The target is an ArnR1-like winged helix-turn-helix domain-containing protein from Sulfolobales.

Target sequence: MVKCSIEILNAILVAVYDATNGSLSAHVPLEAILRRFPGHLRGDVRRCVKELIKRGLLTLHPTRGSTTYQLTQRGLECATRLIKGEISSIEECY

Starting minibinder: EKFSSSGDKIYRKYLARELRRKMLEKGASEEEIAAGEAFFEADDAELAAADDSEEDYFFRILFS

Structure prediction before any mutation:
């Protein structure tokens, strides 16, 4: 069983920021997140996306045919601070 | 299939910065650090041609 390291969680949030171009209205399929990681980590990434939803940094956007993912307002603010180097971890976003 | 769009530059720059930080903590040489930074900042064509073992190595450092 693999824990969600803080480094993976940080990276996933920044990946979603990049995939959505920093837009709160954009939503992306899981594959857009997964392709930013090597194949052997994708099971872990899939699991850890759920943790970011639990923490309120991402949200689900159901569509016909697939589930998609969006930044929440808190997630956008957190990702921006990570990208700028103002914080080192999503744990600092509260 | 495996192509990342040019929209990955923010993510890749973030990963390169985090890689440098992790590699400095481990005492890596500047030569090794520069190779890792170049890997993450490569364009889509270069990244698609990269060896899978190189990718696995750098991601292992990032998430260790």
């Amino acid at each position: 069983m693999v824990k969600c390291s803080i480094e993976i969680l940080n990276a996933i949030l920044v990946a979603v920021y990049d995939a959505t171009n920093g837009s709160l209205s954009a939503h992306v399929p899981l594959e857009a997140i997964l392709r930013r990681f090597p194949g052997h980590l994708r099971g872990d990434v899939r699991r850890c996306v759920k943790e970011l939803i639990k923490r309120g940094l991402l949200t689900l956007h159901p569509t016909r045919g697939s589930t998609t993912y969006q930044l929440t307002q808190r997630g956008l603010e957190c990702a921006t601070r990570l990208i700028k180097g103002e914080i080192s971890s999503i744990e600092e976003c509260y | 299939e495996k192509f990342s769009s040019s929209g990955d530059k923010i993510y890749r720059k973030y990963l390169a910065r985090e890689l440098r930080r992790k590699m400095l903590e481990k005492g890596a040489s500047e030569e090794e650090i520069a190779a890792g930074e170049a890997f993450f900042e490569a364009d889509d064509a270069e990244l698609a041609a990269a060896d899978d073992s190189e990718e696995d190595y750098f991601f292992r450092i990032l998430f260790s």

Every structure and outcome here comes from a model's prediction, and none from an experiment.

After the binder swaps R17I and L62T, does binding to the target go down?

Prediction: Yes, sharply, so the starting binder stays as the working design. Its R17 hydrogen-bonds to the backbone of target L82 and I83, which an isoleucine side chain cannot do, while its L62 only grazes target E7. The mutant has no reliable pose, so blaming either swap is guesswork.

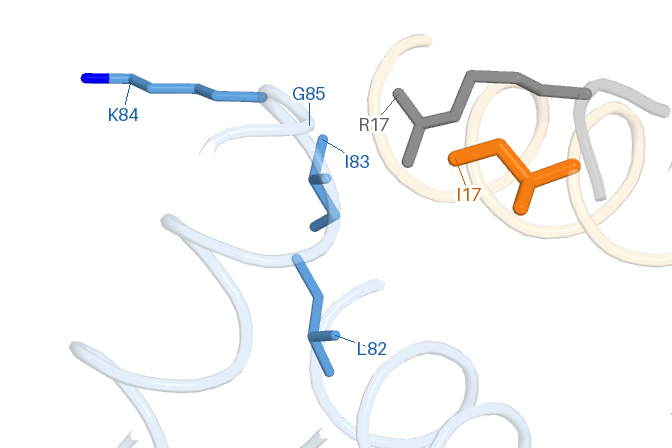
R17I on the earlier pose near target L82 and I83, with the old side chain gray, the new orange and target residues blue. Here and below, any dashes link polar atoms that lie close in one sampled model; the text goes by what most predictions agree on, which may be fewer bonds.

Up, down or flat: how do F3D, D8N, Y14H and F63Y affect binding?

Prediction: Far down. Binder F63 sits in a largely nonpolar patch formed by target E7, I8, A11, F37 and L41, and binder Y14 lies against target V14 and L82. Added polarity may suit neither site, but the mutant cannot be placed with confidence, and the loop swaps could also contribute.

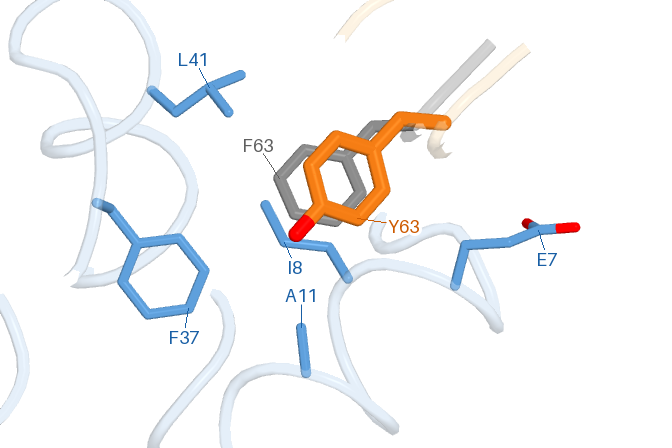
F63Y among target E7, I8, A11, F37 and L41.

Does the mutant with A50V and D56R retain less affinity than the working design?

Prediction: No, it has more, and becomes the working design. R56 still rests on target H40, though without aspartate's hydrogen bond, and position 50 makes no lasting contact either way. Elsewhere, binder E1 gains a backbone hydrogen bond with target G39, and binder F3 settles against target F37 and P38, so the benefit may be indirect.

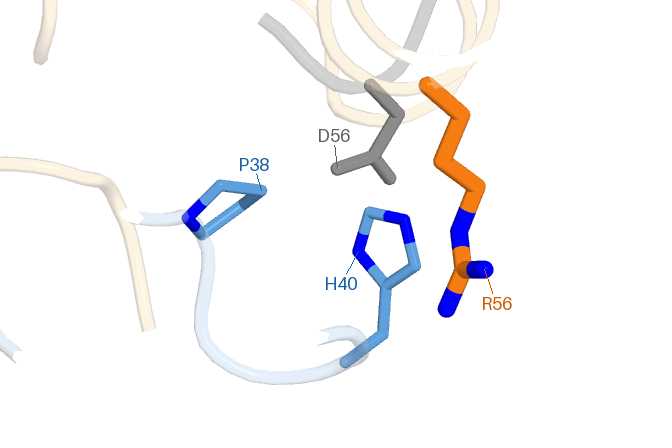
D56R beside target P38 and H40.

Would K2R, R17H, L62I and F63L be a gain or a loss for binding?

Prediction: Neither, and the working design stands. Binder positions 2, 6 and 17 lose hydrogen bonds, and the smaller L63 keeps target E7, I8 and F37 while letting go of A11 and L41. Evidently, R17's bonds can be spared in this combination.

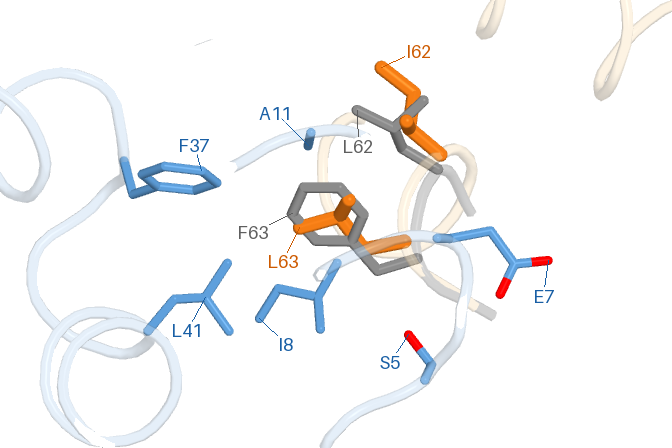
F63L and L62I near target E7, I8 and F37.

Do D8L and I61E improve complementarity at the interface?

Prediction: No, binding is about unchanged, and neither swap is kept. Binder D8 forms salt bridges with target R35 and R36 but sits near the like charge of target D18. Leucine removes attraction and repulsion together, which may cancel. Position 61 stays off the interface.

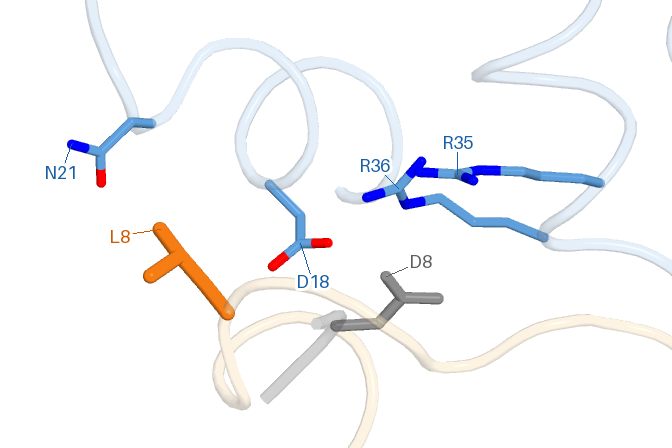
D8L near target D18, R35 and R36.

Do D8Y, Y11N, K22R and L62F reduce the binder's hold on the target?

Prediction: Yes, greatly. Binder Y11 lies across target V14, A15, D18 and R36, a surface that small, polar asparagine would probably cover poorly. The salt bridge from binder K22 to target E7 may also suffer, but no trustworthy pose emerges to show it.

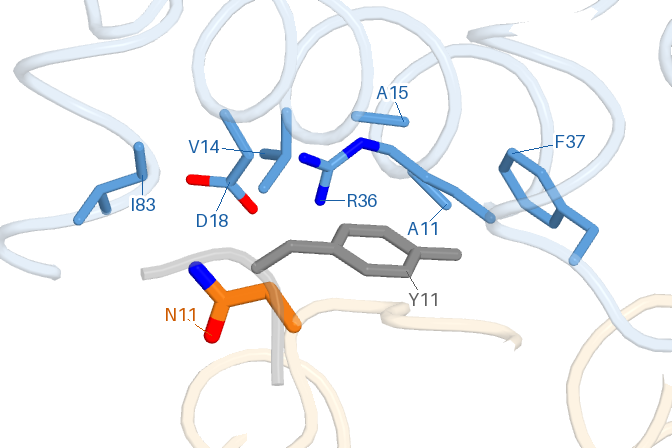
Y11N among target V14, A15, D18 and R36.

After K2Q, Y11F, K22R and R56K, does binding go down?

Prediction: Yes, it goes down. The pose shifts, and F11, lacking a hydroxyl, loses the hydrogen bond to the backbone of target R36. Binder R22 gives up the salt bridge with target E7, while Q2 and K56 disengage from target R42 and H40, respectively. Any of these losses could matter.

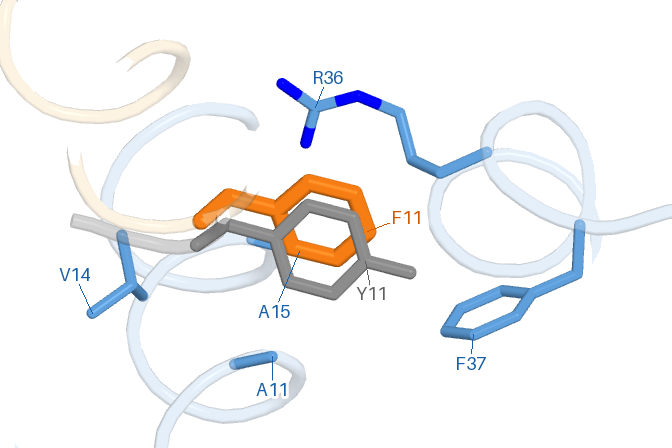
Y11F near target A11, A15, R36 and F37, with the old binder laid onto the new pose.

Up, down or flat: what do D8N, R17M, E55Q and F59L do to binding?

Prediction: Steeply down. In the working design, E55 and F59 both lean on target P38, and F59 also reaches target L41. Shrinking that side chain while removing the polar contacts of binder D8 and R17 may be too much at once, though the mutant's placement is uncertain.

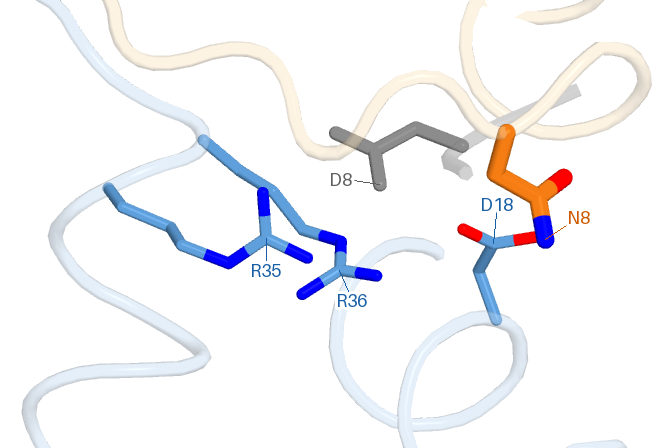
D8N on the earlier pose, beside target D18, R35 and R36.

Does the mutant with K2F, R17H, E55Q and F63I retain less affinity than the working design?

Prediction: Yes, it retains less. I63 keeps only target E7 and L41, perhaps because its branched shape fills the patch poorly, and H17 makes no lasting contact. Binder F2 takes up target R36, F37 and P38, but neighboring F3 loses the first two, so the new ring seems mainly to displace an existing one.

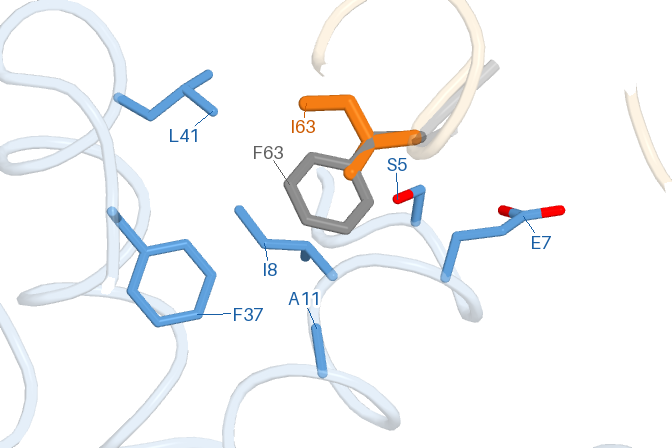
F63I among target E7, I8, A11, F37 and L41.

Would Y11F, Y14M, R56E and F59R be a gain or a loss for binding?

Prediction: A large loss. All four swaps alter residues that lie against the target, and F59R puts a charge where a ring meets nonpolar target P38 and L41. That is a plausible cost, but there is no dependable pose to check it against.

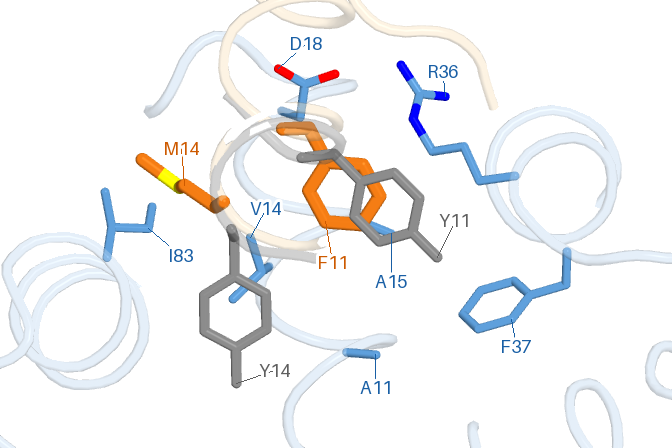
Y11F and Y14M on the earlier pose, near target V14, A15 and R36.

Do S6E and D8N improve the fit to the target?

Prediction: No, binding stays about level, and neither is carried forward. N8 sheds both the salt bridges and the repulsion. Binder position 6 loses its backbone hydrogen bond to target R35, while binder G7 gains one to target R36, possibly compensating.

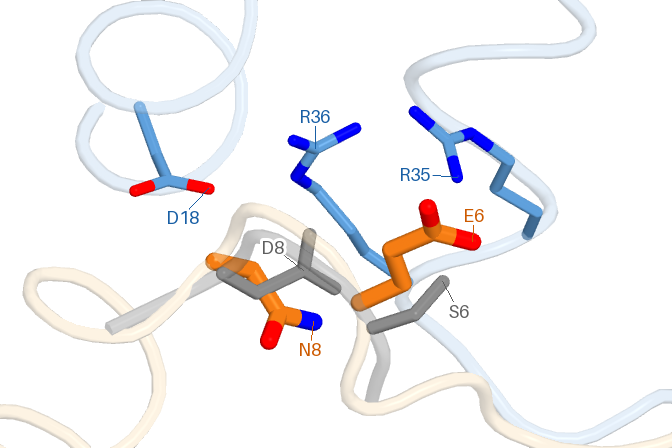
D8N and S6E near target D18, R35 and R36.

Do D8S, Y11L, E37D and A42M loosen the binder's hold?

Prediction: No, the hold becomes firmer, and this mutant is now the working design. L11 covers target V14, A15, D18 and R36 as tyrosine does, trading the hydrogen bond to R36 for a backbone one to D18. S8 drops the salt bridges but removes the like charge beside D18, which binder I10 now nestles against. Binder positions 37 and 42 make no lasting contact, so a better fit around target D18 is a likely explanation, though no swap is isolated.

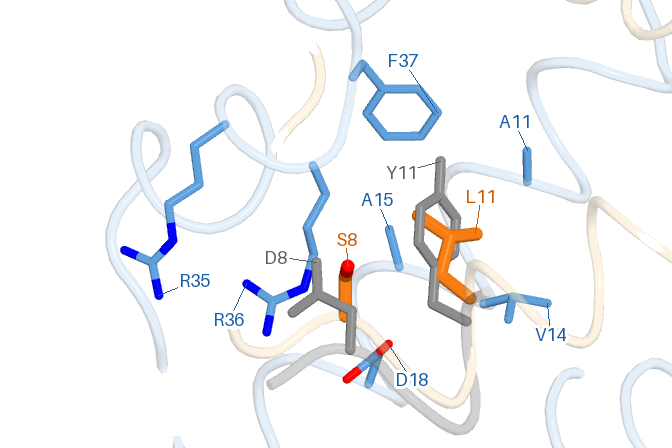
Y11L and D8S among target V14, A15, D18 and R36.

After A48E and A49K, does binding go down?

Prediction: No, it stays level, and the alanines remain. Both positions lie on the binder's third helix and engage the target neither before nor after, which presumably explains the indifference.

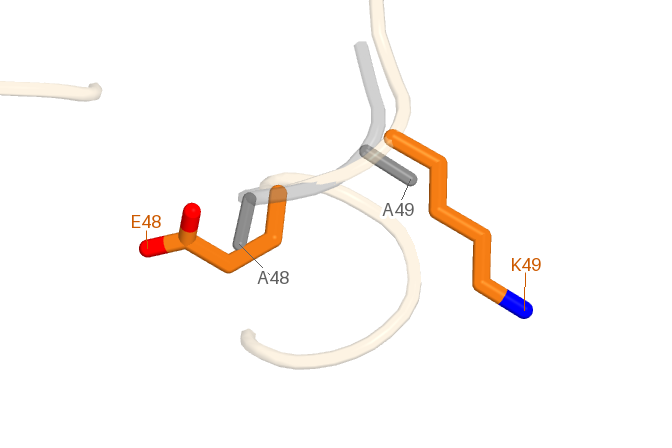
A48E and A49K, with no target residue close enough to draw.

Up, down or flat: how do S8L and R56D affect binding?

Prediction: Down. L8 leans on target R36, but binder G7 loses its backbone hydrogen bond there. D56 regains its hydrogen bond to target H40, to no net benefit. Since leucine at position 8 is tolerated in an earlier mutant, and D56R is part of an earlier gain, suspicion falls on losing the arginine.

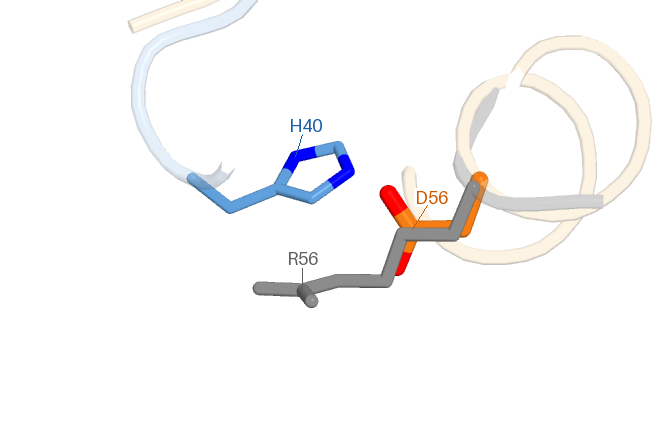
R56D beside target H40.

Does the mutant with R17K and E55I retain less affinity than the working design?

Prediction: No, it retains about the same, and is not adopted. K17 still hydrogen-bonds to the backbone of target I83, though not L82. I55 rests on target P38 as glutamate does, suggesting that this contact needs no charge.

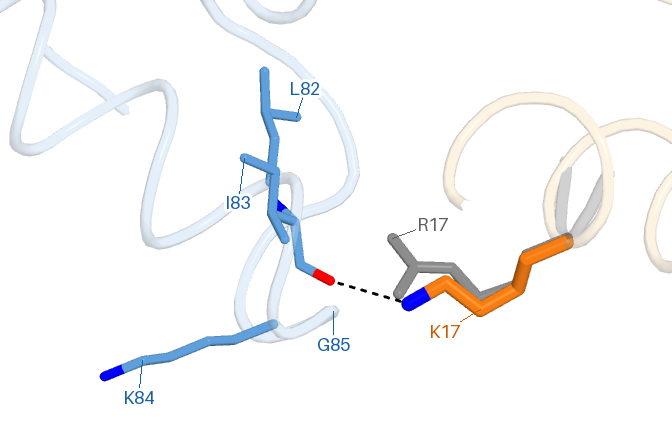
R17K near target L82, I83, K84 and G85.

Would F3Y and S8A be a gain or a loss for binding?

Prediction: Neither, so the working design stays. In the binder's opening loop, Y3 keeps target R36 but leaves F37 and P38, while A8 settles against R36. These changes may offset each other.

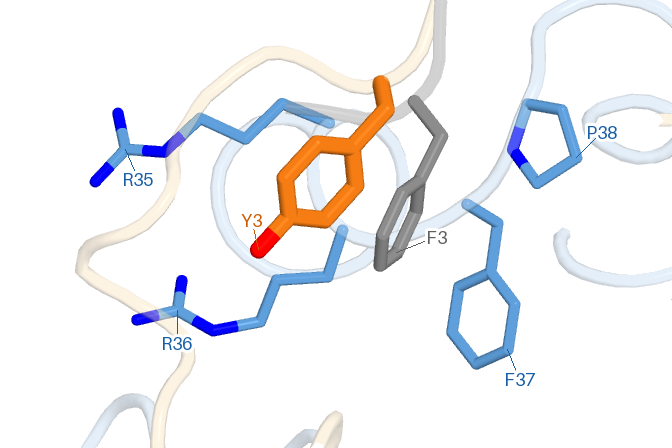
F3Y near target R36, F37 and P38.

Do S8I, E55G, R56K and F63Y improve complementarity at the interface?

Prediction: No, binding becomes far worse. Glycine removes the side chain touching target P38 and may loosen the binder's fourth helix, while Y63 again brings a hydroxyl to a largely nonpolar patch. Without a credible pose, both explanations are tentative.

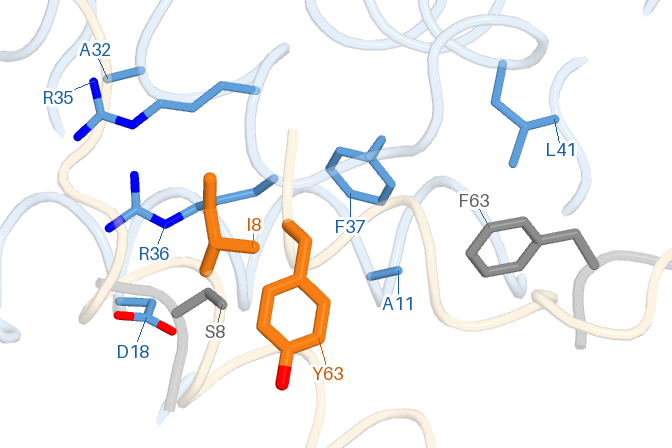
F63Y and S8I on the earlier pose, near target D18, R36, F37 and L41.

The best design overall carries D8S, Y11L, E37D, A42M, A50V and D56R, and is predicted to bind far better than the start, with a confidently modelled interface.

Final sequence: EKFSSSGSKILRKYLARELRRKMLEKGASEEEIAAGDAFFEMDDAELAAVDDSEERYFFRILFS

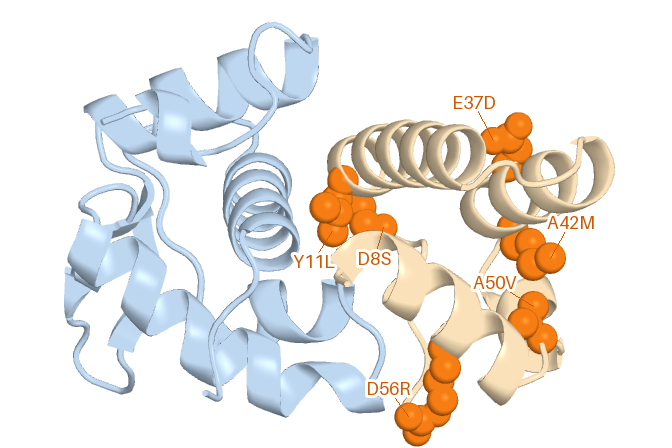
The final complex, with the target pale blue, the binder pale orange and side chains that differ from the start as orange spheres.

So what does this target want? On the binder's first helix, the predictions favor hydrophobic bulk from I10, L11 and Y14 over target V14, A15, Y17, L82 and I83, with backbone hydrogen bonds to target D18. Binder K22 pairs with target E7, and position 17 accepts arginine or lysine. In the opening loop, they favor F3 against target R36, F37 and P38, and a small, neutral residue at position 8.

On the fourth helix, they favor R56 against target H40, F59 over target P38 and L41, and F63 in the patch around target I8, A11 and F37, where leucine is also tolerated. They argue against tyrosine or isoleucine at binder position 63, asparagine or phenylalanine at 11, an acidic residue at 56, and replacing Y14, K22 or F59, though each warning comes from mutants carrying several swaps.